The target is a SnoaL-like domain-containing protein from unclassified Chloroflexota.

Target sequence: MGMLEASSKKFVAAFNRHDADAVAEGYATSCVVHDPAYPAPLVGRSAVRQDAATFFRAFPDLQIQSLERFEKGDLGSEEFRMTGTNTGPLAEPTGEIPATGRPIDLKGAVIIRFDAQGLIQEERRYYDAGALMRQLGLAPEPDAAATH

Starting minibinder sequence: MDDWVASLDYDDFGPVLGAYLEKLFLLQSLENATSDPRSAAEIRAEYERLAASKREFVREWMAAR

In silico complex, binder last:
Amino acid sequence: MGMLEASSKKFVAAFNRHDADAVAEGYATSCVVHDPAYPAPLVGRSAVRQDAATFFRAFPDLQIQSLERFEKGDLGSEEFRMTGTNTGPLAEPTGEIPATGRPIDLKGAVIIRFDAQGLIQEERRYYDAGALMRQLGLAPEPDAAATH
Amino acid sequence: MDDWVASLDYDDFGPVLGAYLEKLFLLQSLENATSDPRSAAEIRAEYERLAASKREFVREWMAAR
């Protein structure tokens, strides 16, 4: 069984019960995570835990679905779908944004390198941050779409 | 030699994968908004073709690691 498949099963279970501590346990203590929402990498389990907790607070019904996975040795690529409703406040560097009440449905991917213990040593996250903002009504749609 | 995929480093691979995913998202959104069954089926077919191309891209890149 590949490291990605094992890691993905644990991550999805922890994420979908909104257990930020269990999510962070899948990462190496010296992990580095590159995420489009952050100007600098998240470093260490504490940063990963806080990031997960921030999203669980903003989306108390947040769910992730693993889609396609590819792996070779300690390198993995996983595609995902993330859905939820923004019924809690969203933390930003400049302050909190009030809940919008809007749903999200976002596909993305991660590239992961594992350590020798099968923990995530480095993760690069790819998703359309503009689409996320548009779904929340925090950015204009290209057409007069369903932003009312 | 035209195997440019194998030559991509991590910094180059991510943006190419992102472009695939962005277009796949747009096709899925368009299909979901399309009520005409023939038009929806054409959009689904394009989605499946692009998804297959994306899978081959990822497999080829990872194989070169």

All structures and binding outcomes here are computed, not measured.

## Candidate 1

What does Y10->I + S29->R do in the binder's second helix? The candidate ranks worse than the starting design. Y10 lies against the target's L75, I111 and R124, while S29 has no lasting partner. The variant cannot be placed reliably on the target, leaving it unclear whether the smaller side chain or the added charge is responsible. The start remains the running best.

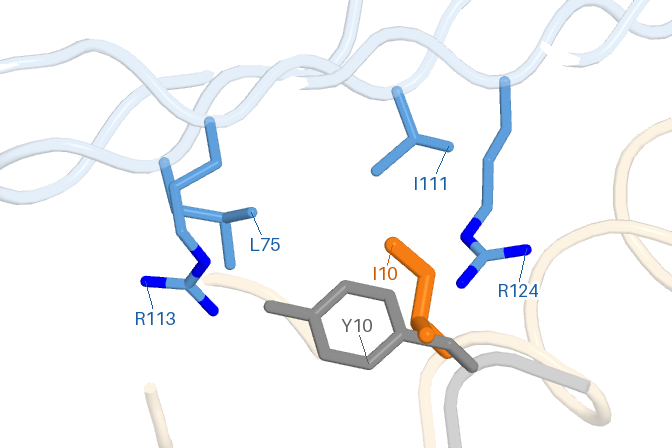
Y10->I near target L75, I111, R113 and R124, with the old side chain gray, the new one orange and target residues blue. Dashes in these pictures mark polar contacts in a single prediction; the text counts only contacts that most of the models share.

## Candidate 2

How does F13->V + K54->N fare? It brings a predicted loss. F13 covers the target's I111, and K54, in the third helix, forms salt bridges to target E68 and E79. Valine has less reach and asparagine has no charge, so either could weaken an anchor, though no dependable complex emerges to show which.

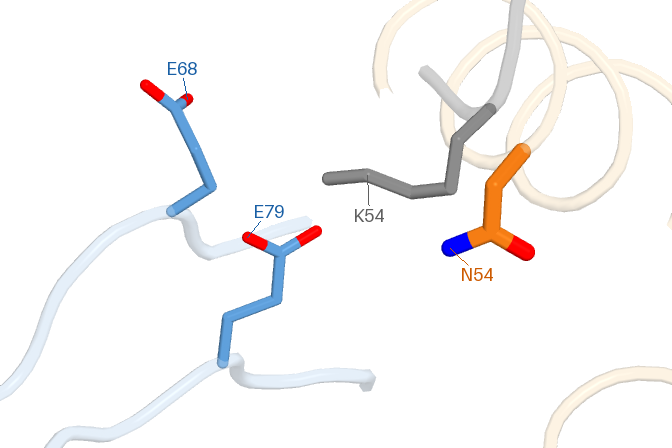
K54->N beside target E68 and E79.

## Candidate 3

What follows from F25->Q + S29->R, both in the second helix? The ranking is essentially unchanged, and neither swap is kept. F25 rests against the target's K107, whereas Q25 finds no consistent partner here. Position 29 stays free as either serine or arginine. The phenyl ring's contact therefore looks dispensable.

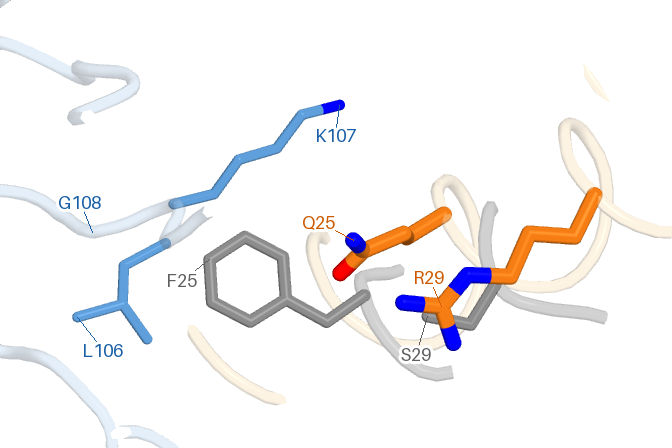
F25->Q + S29->R, with target L106, K107 and G108.

## Candidate 4

Where does G14->A + R55->F leave the design? It ranks far worse, with no trustworthy binding arrangement. G14, in the second helix, only grazes the target's Y126. R55, in the third, lies along target E68 and F70 and pairs with E68's charge. Phenylalanine cannot form that salt bridge, and alanine adds bulk near the target, but their effects cannot be separated.

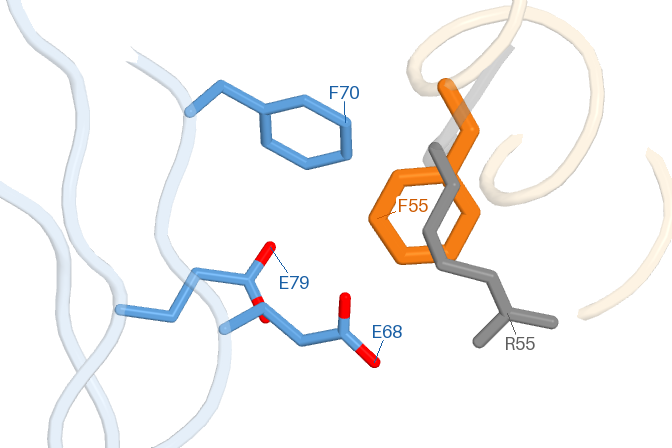
R55->F near target E68, F70 and E79.

## Candidate 5

What about the neighboring swaps F13->Y + G14->V? The predicted loss is large, and the binder's placement becomes uncertain. Tyrosine adds a polar hydroxyl to the ring that meets the target's nonpolar I111. Valine puts a branched side chain where glycine just brushes target Y126. Crowding is a plausible explanation.

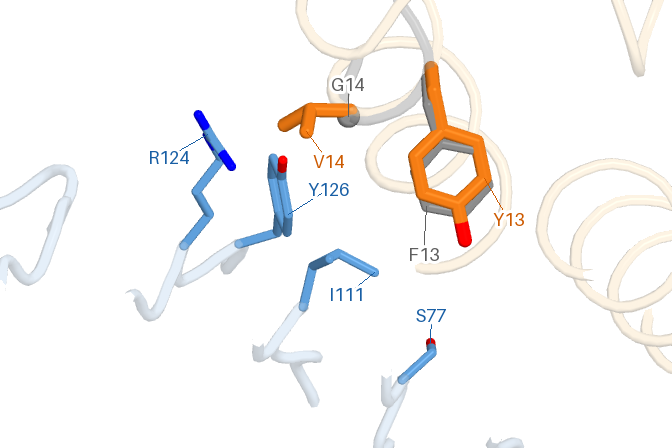
F13->Y + G14->V laid onto the earlier pose, with target S77, I111, R124 and Y126.

## Candidate 6

Does E22->Q + R55->M change the ranking? It stays about level, and the start remains the running best. Glutamine removes the negative charge of E22, in the second helix, from beside the target's D128. Methionine gives up R55's contacts with target E68 and F70. However, the binder docks differently, with Q22 skimming target M133 and M55 skimming T94, so the tie says little about the original site.

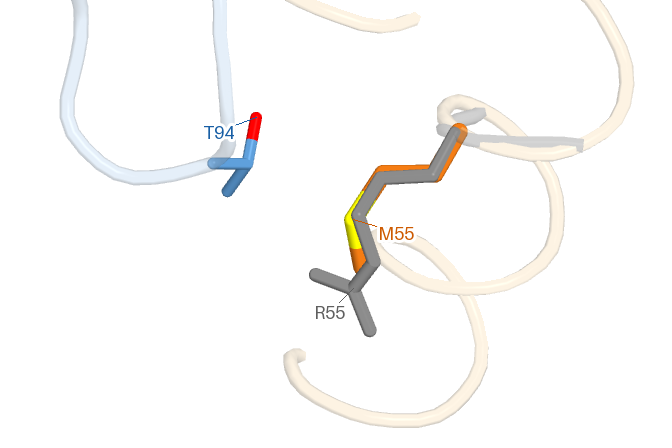
R55->M near target T94, with the old binder laid onto the new pose.

## Candidate 7

What happens with K54->E + R55->Q in the third helix? This candidate ranks far worse. The original pair offers positive charges to the target's acidic E68 and E79, and the swaps make one negative and the other neutral. No reliable complex is predicted, but trading attraction for repulsion would account for the result.

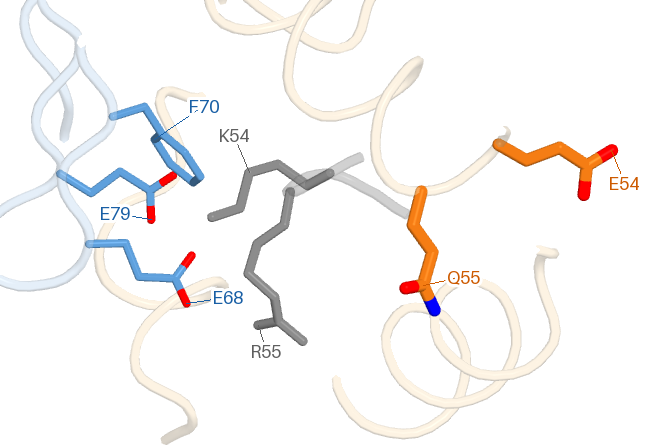
K54->E + R55->Q laid onto the earlier pose, with target E68, F70 and E79.

## Candidate 8

How does the binder's C-terminal end respond to M62->A + R65->Q? The result is a predicted loss, without a well-defined position on the target. M62 spreads over target F70, E71, L75 and G76, and the terminal R65 leans on L75. Both replacements are shorter and probably cover less of this strand surface.

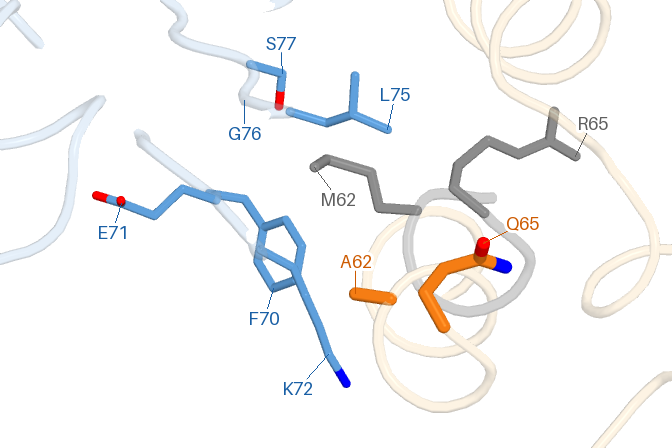
M62->A + R65->Q near target F70, E71, K72, L75, G76 and S77.

## Candidate 9

What comes of E22->F + M62->E? It ranks far worse. Phenylalanine removes the like charge near the target's D128 but brings a bulky ring. Glutamate puts a negative charge where methionine meets target F70 and L75, close to the acidic E71. That mismatch is a likely cost, although the docking is too uncertain to confirm it.

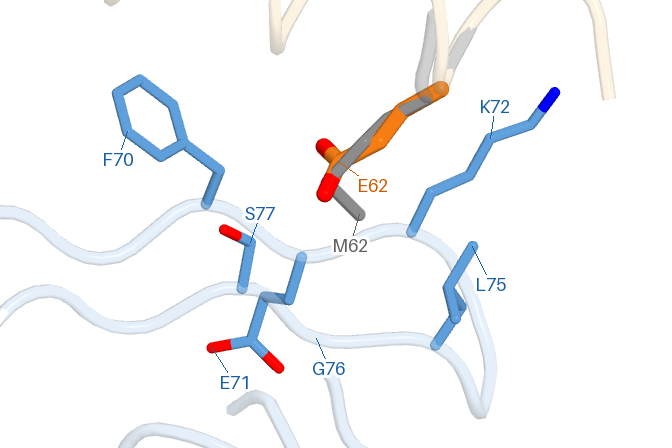
M62->E laid onto the earlier pose, with target F70, E71, K72, L75, G76 and S77.

## Candidate 10

Does it matter if two arginines change, as in R55->L + R65->K? A predicted loss follows, and the complex is poorly determined. Leucine could still touch the target's F70 but cannot pair with E68. Lysine keeps the positive charge at position 65, though it may sit differently on target L75. The start is still the running best.

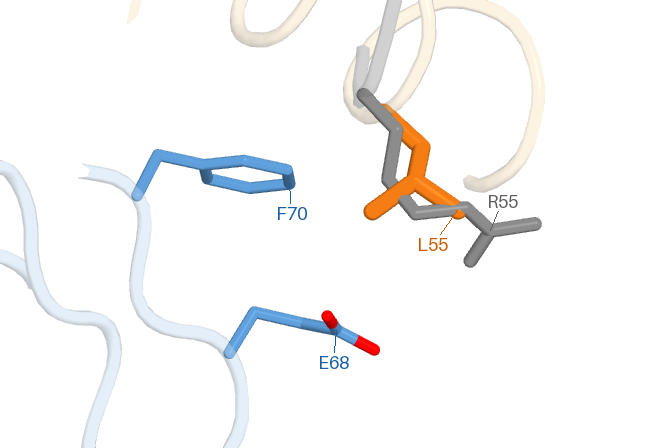
R55->L beside target E68 and F70.

## Candidate 11

What does Y10->I + F25->Q do to the second helix? It ranks far better and becomes the running best, carrying both swaps forward.

I10 keeps the tyrosine's contacts with the target's I111 and R124 but leaves L75. Where F25 simply rested on target K107, Q25 hydrogen-bonds to the backbone of D105 and K107 and nestles against L106, D128 and A131. An amide suits exposed strand backbone because it can both donate and accept hydrogen bonds. Elsewhere, binder L17 and L21 now reach target Y126, and E22 settles against D128.

Each swap appeared earlier alongside S29->R without a gain. They may work together to reseat the helix, or R29 may have masked a benefit, so neither earns the credit alone.

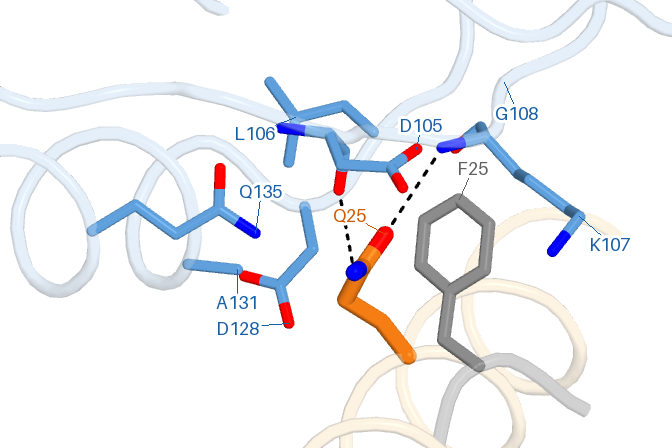
F25->Q among target D105, L106, K107, G108, D128, A131 and Q135.

## Candidate 12

How does E22->M + R55->Y compare with the new running best? It shows a large predicted loss and no credible docking. E22 touches the target's D128 despite their like charges, and methionine would remove that repulsion. Tyrosine, however, cannot keep R55's salt bridge to target E68. Any relief at position 22 may be outweighed, or E22's own contact may be useful.

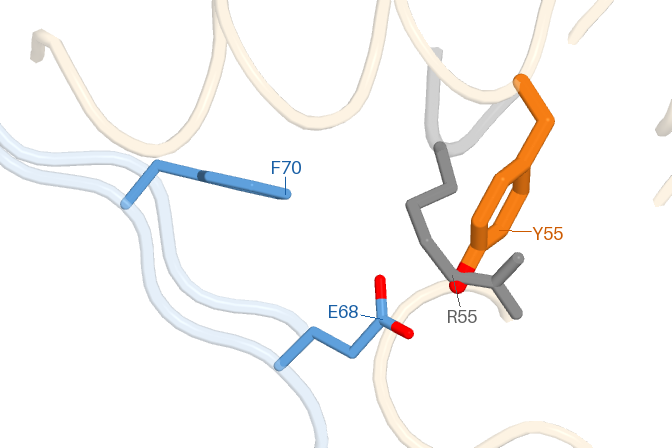
R55->Y laid onto the earlier pose, with target E68 and F70.

## Candidate 13

What results from G14->L + V58->G, one in each contacting helix? The candidate ranks far worse. L14 presses against the target's A109, R124 and Y126, where glycine hardly touched, while G58 gives up most of valine's contact with target F70.

The binder shifts. Its M62 gains target K72, but I10 loses R124, L17 loses Y126 and E22 loses D128. Leucine may be wedging the second helix away, which would fit the earlier losses with alanine and valine at position 14. Glycine at 58 could also loosen the third helix.

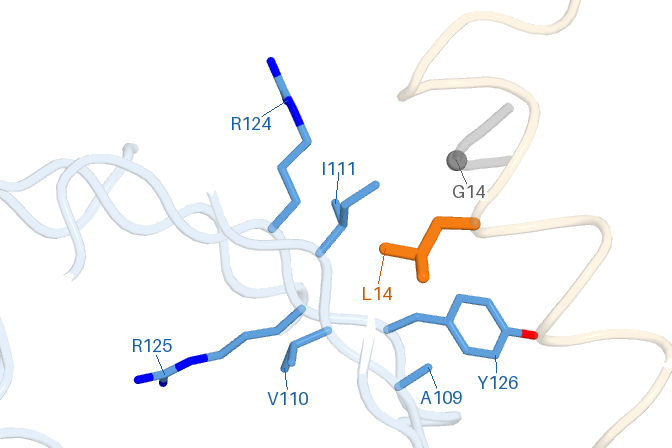
G14->L near target A109, I111, R124 and Y126.

## Candidate 14

Where does F13->Y + R59->I rank? It comes out far worse than the running best, and its binding position is unresolved. Tyrosine again brings a hydroxyl toward the target's I111. In the third helix, R59 lies against target F70, a contact the shorter, branched isoleucine may not reproduce. Both candidates containing Y13 lose heavily, though each has a second swap.

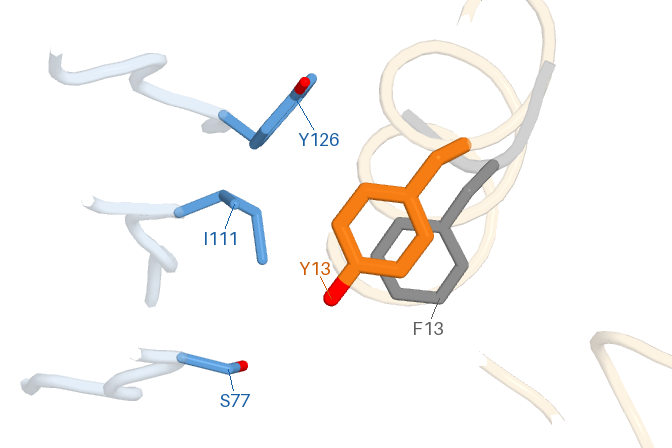
F13->Y laid onto the earlier pose, with target S77, I111 and Y126.

## Candidate 15

What is the effect of Y47->P + R65->V? The predicted loss is large. Y47, in the third helix, hydrogen-bonds to the target's K107. R65 touches target L75 and makes a backbone hydrogen bond to K72. Proline removes the hydroxyl and tends to break helices, while valine shortens the terminal side chain. With no reliable complex to inspect, a disturbed helix is only a reasonable guess.

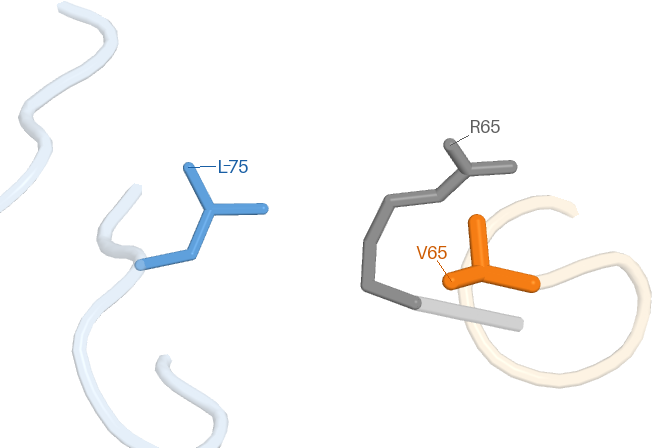
R65->V laid onto the earlier pose, beside target L75.

## Candidate 16

What do the charged swaps L24->E + S39->R bring? The candidate ranks better, and both swaps join the running best. L24, in the second helix, has no regular partner, but E24 lies along the target's K107 and forms a salt bridge with it. Position 39, in the third helix, makes no lasting contact before or after.

Binder L21 also reaches K107, Q28 hydrogen-bonds to the backbone of target D105, and S29 hydrogen-bonds to target E141. The new charge pair is the likeliest source of the predicted gain, although an indirect effect of R39 cannot be excluded.

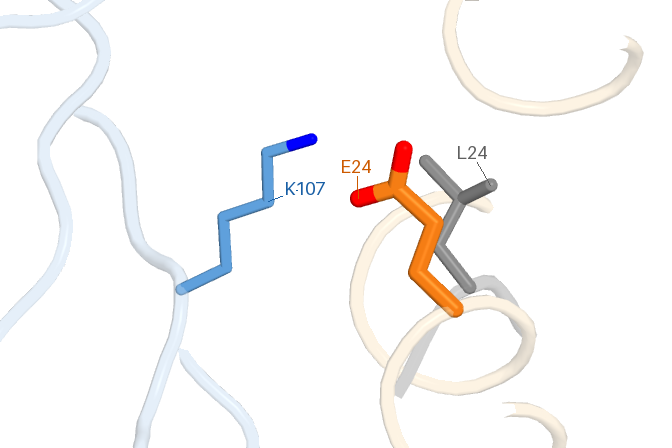
L24->E beside target K107.

## What the target favors

The overall best is candidate 16, which carries Y10->I + L24->E + F25->Q + S39->R. It ranks far better than the start, and its interface is predicted with confidence.

Final sequence: MDDWVASLDIDDFGPVLGAYLEKEQLLQSLENATSDPRRAAEIRAEYERLAASKREFVREWMAAR

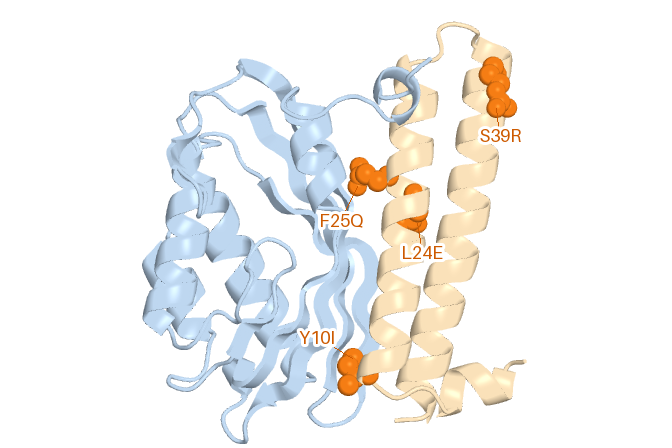
The whole final complex, with the target pale blue, the binder pale orange and side chains that differ from the start as orange spheres.

The predictions favor two helices laid across the target's strands. On the binder's second helix, nonpolar I10, F13, L17 and L21 cover the region around target A109, I111, R124 and Y126, with glycine at 14 apparently leaving room for a close fit. Farther along, polar groups suit the site: acidic E24 for target K107, the amides of Q25 and Q28 for the backbone at D105 and K107, and the hydroxyl of S29 for E141.

On the third helix, the predictions favor Y47's hydroxyl toward target K107 and positive side chains near the acidic patch. In the final model, K54 pairs with target E79, while R55 lies against E68 and F70 without its earlier salt bridge. Binder V58, R59, W61, M62 and R65 supply nonpolar surface around target F70 and L75, and the backbone of A63 and R65 hydrogen-bonds to K72.

The predictions argue against enlarging position 14, replacing F13, placing acids at 54 or 62, trimming the side chains over target F70 and L75, or putting proline in the third helix. Replacing R55 never yields a predicted gain, and neither does removing E22's charge. Because every candidate changes two positions, these preferences are inferences from pairs of swaps.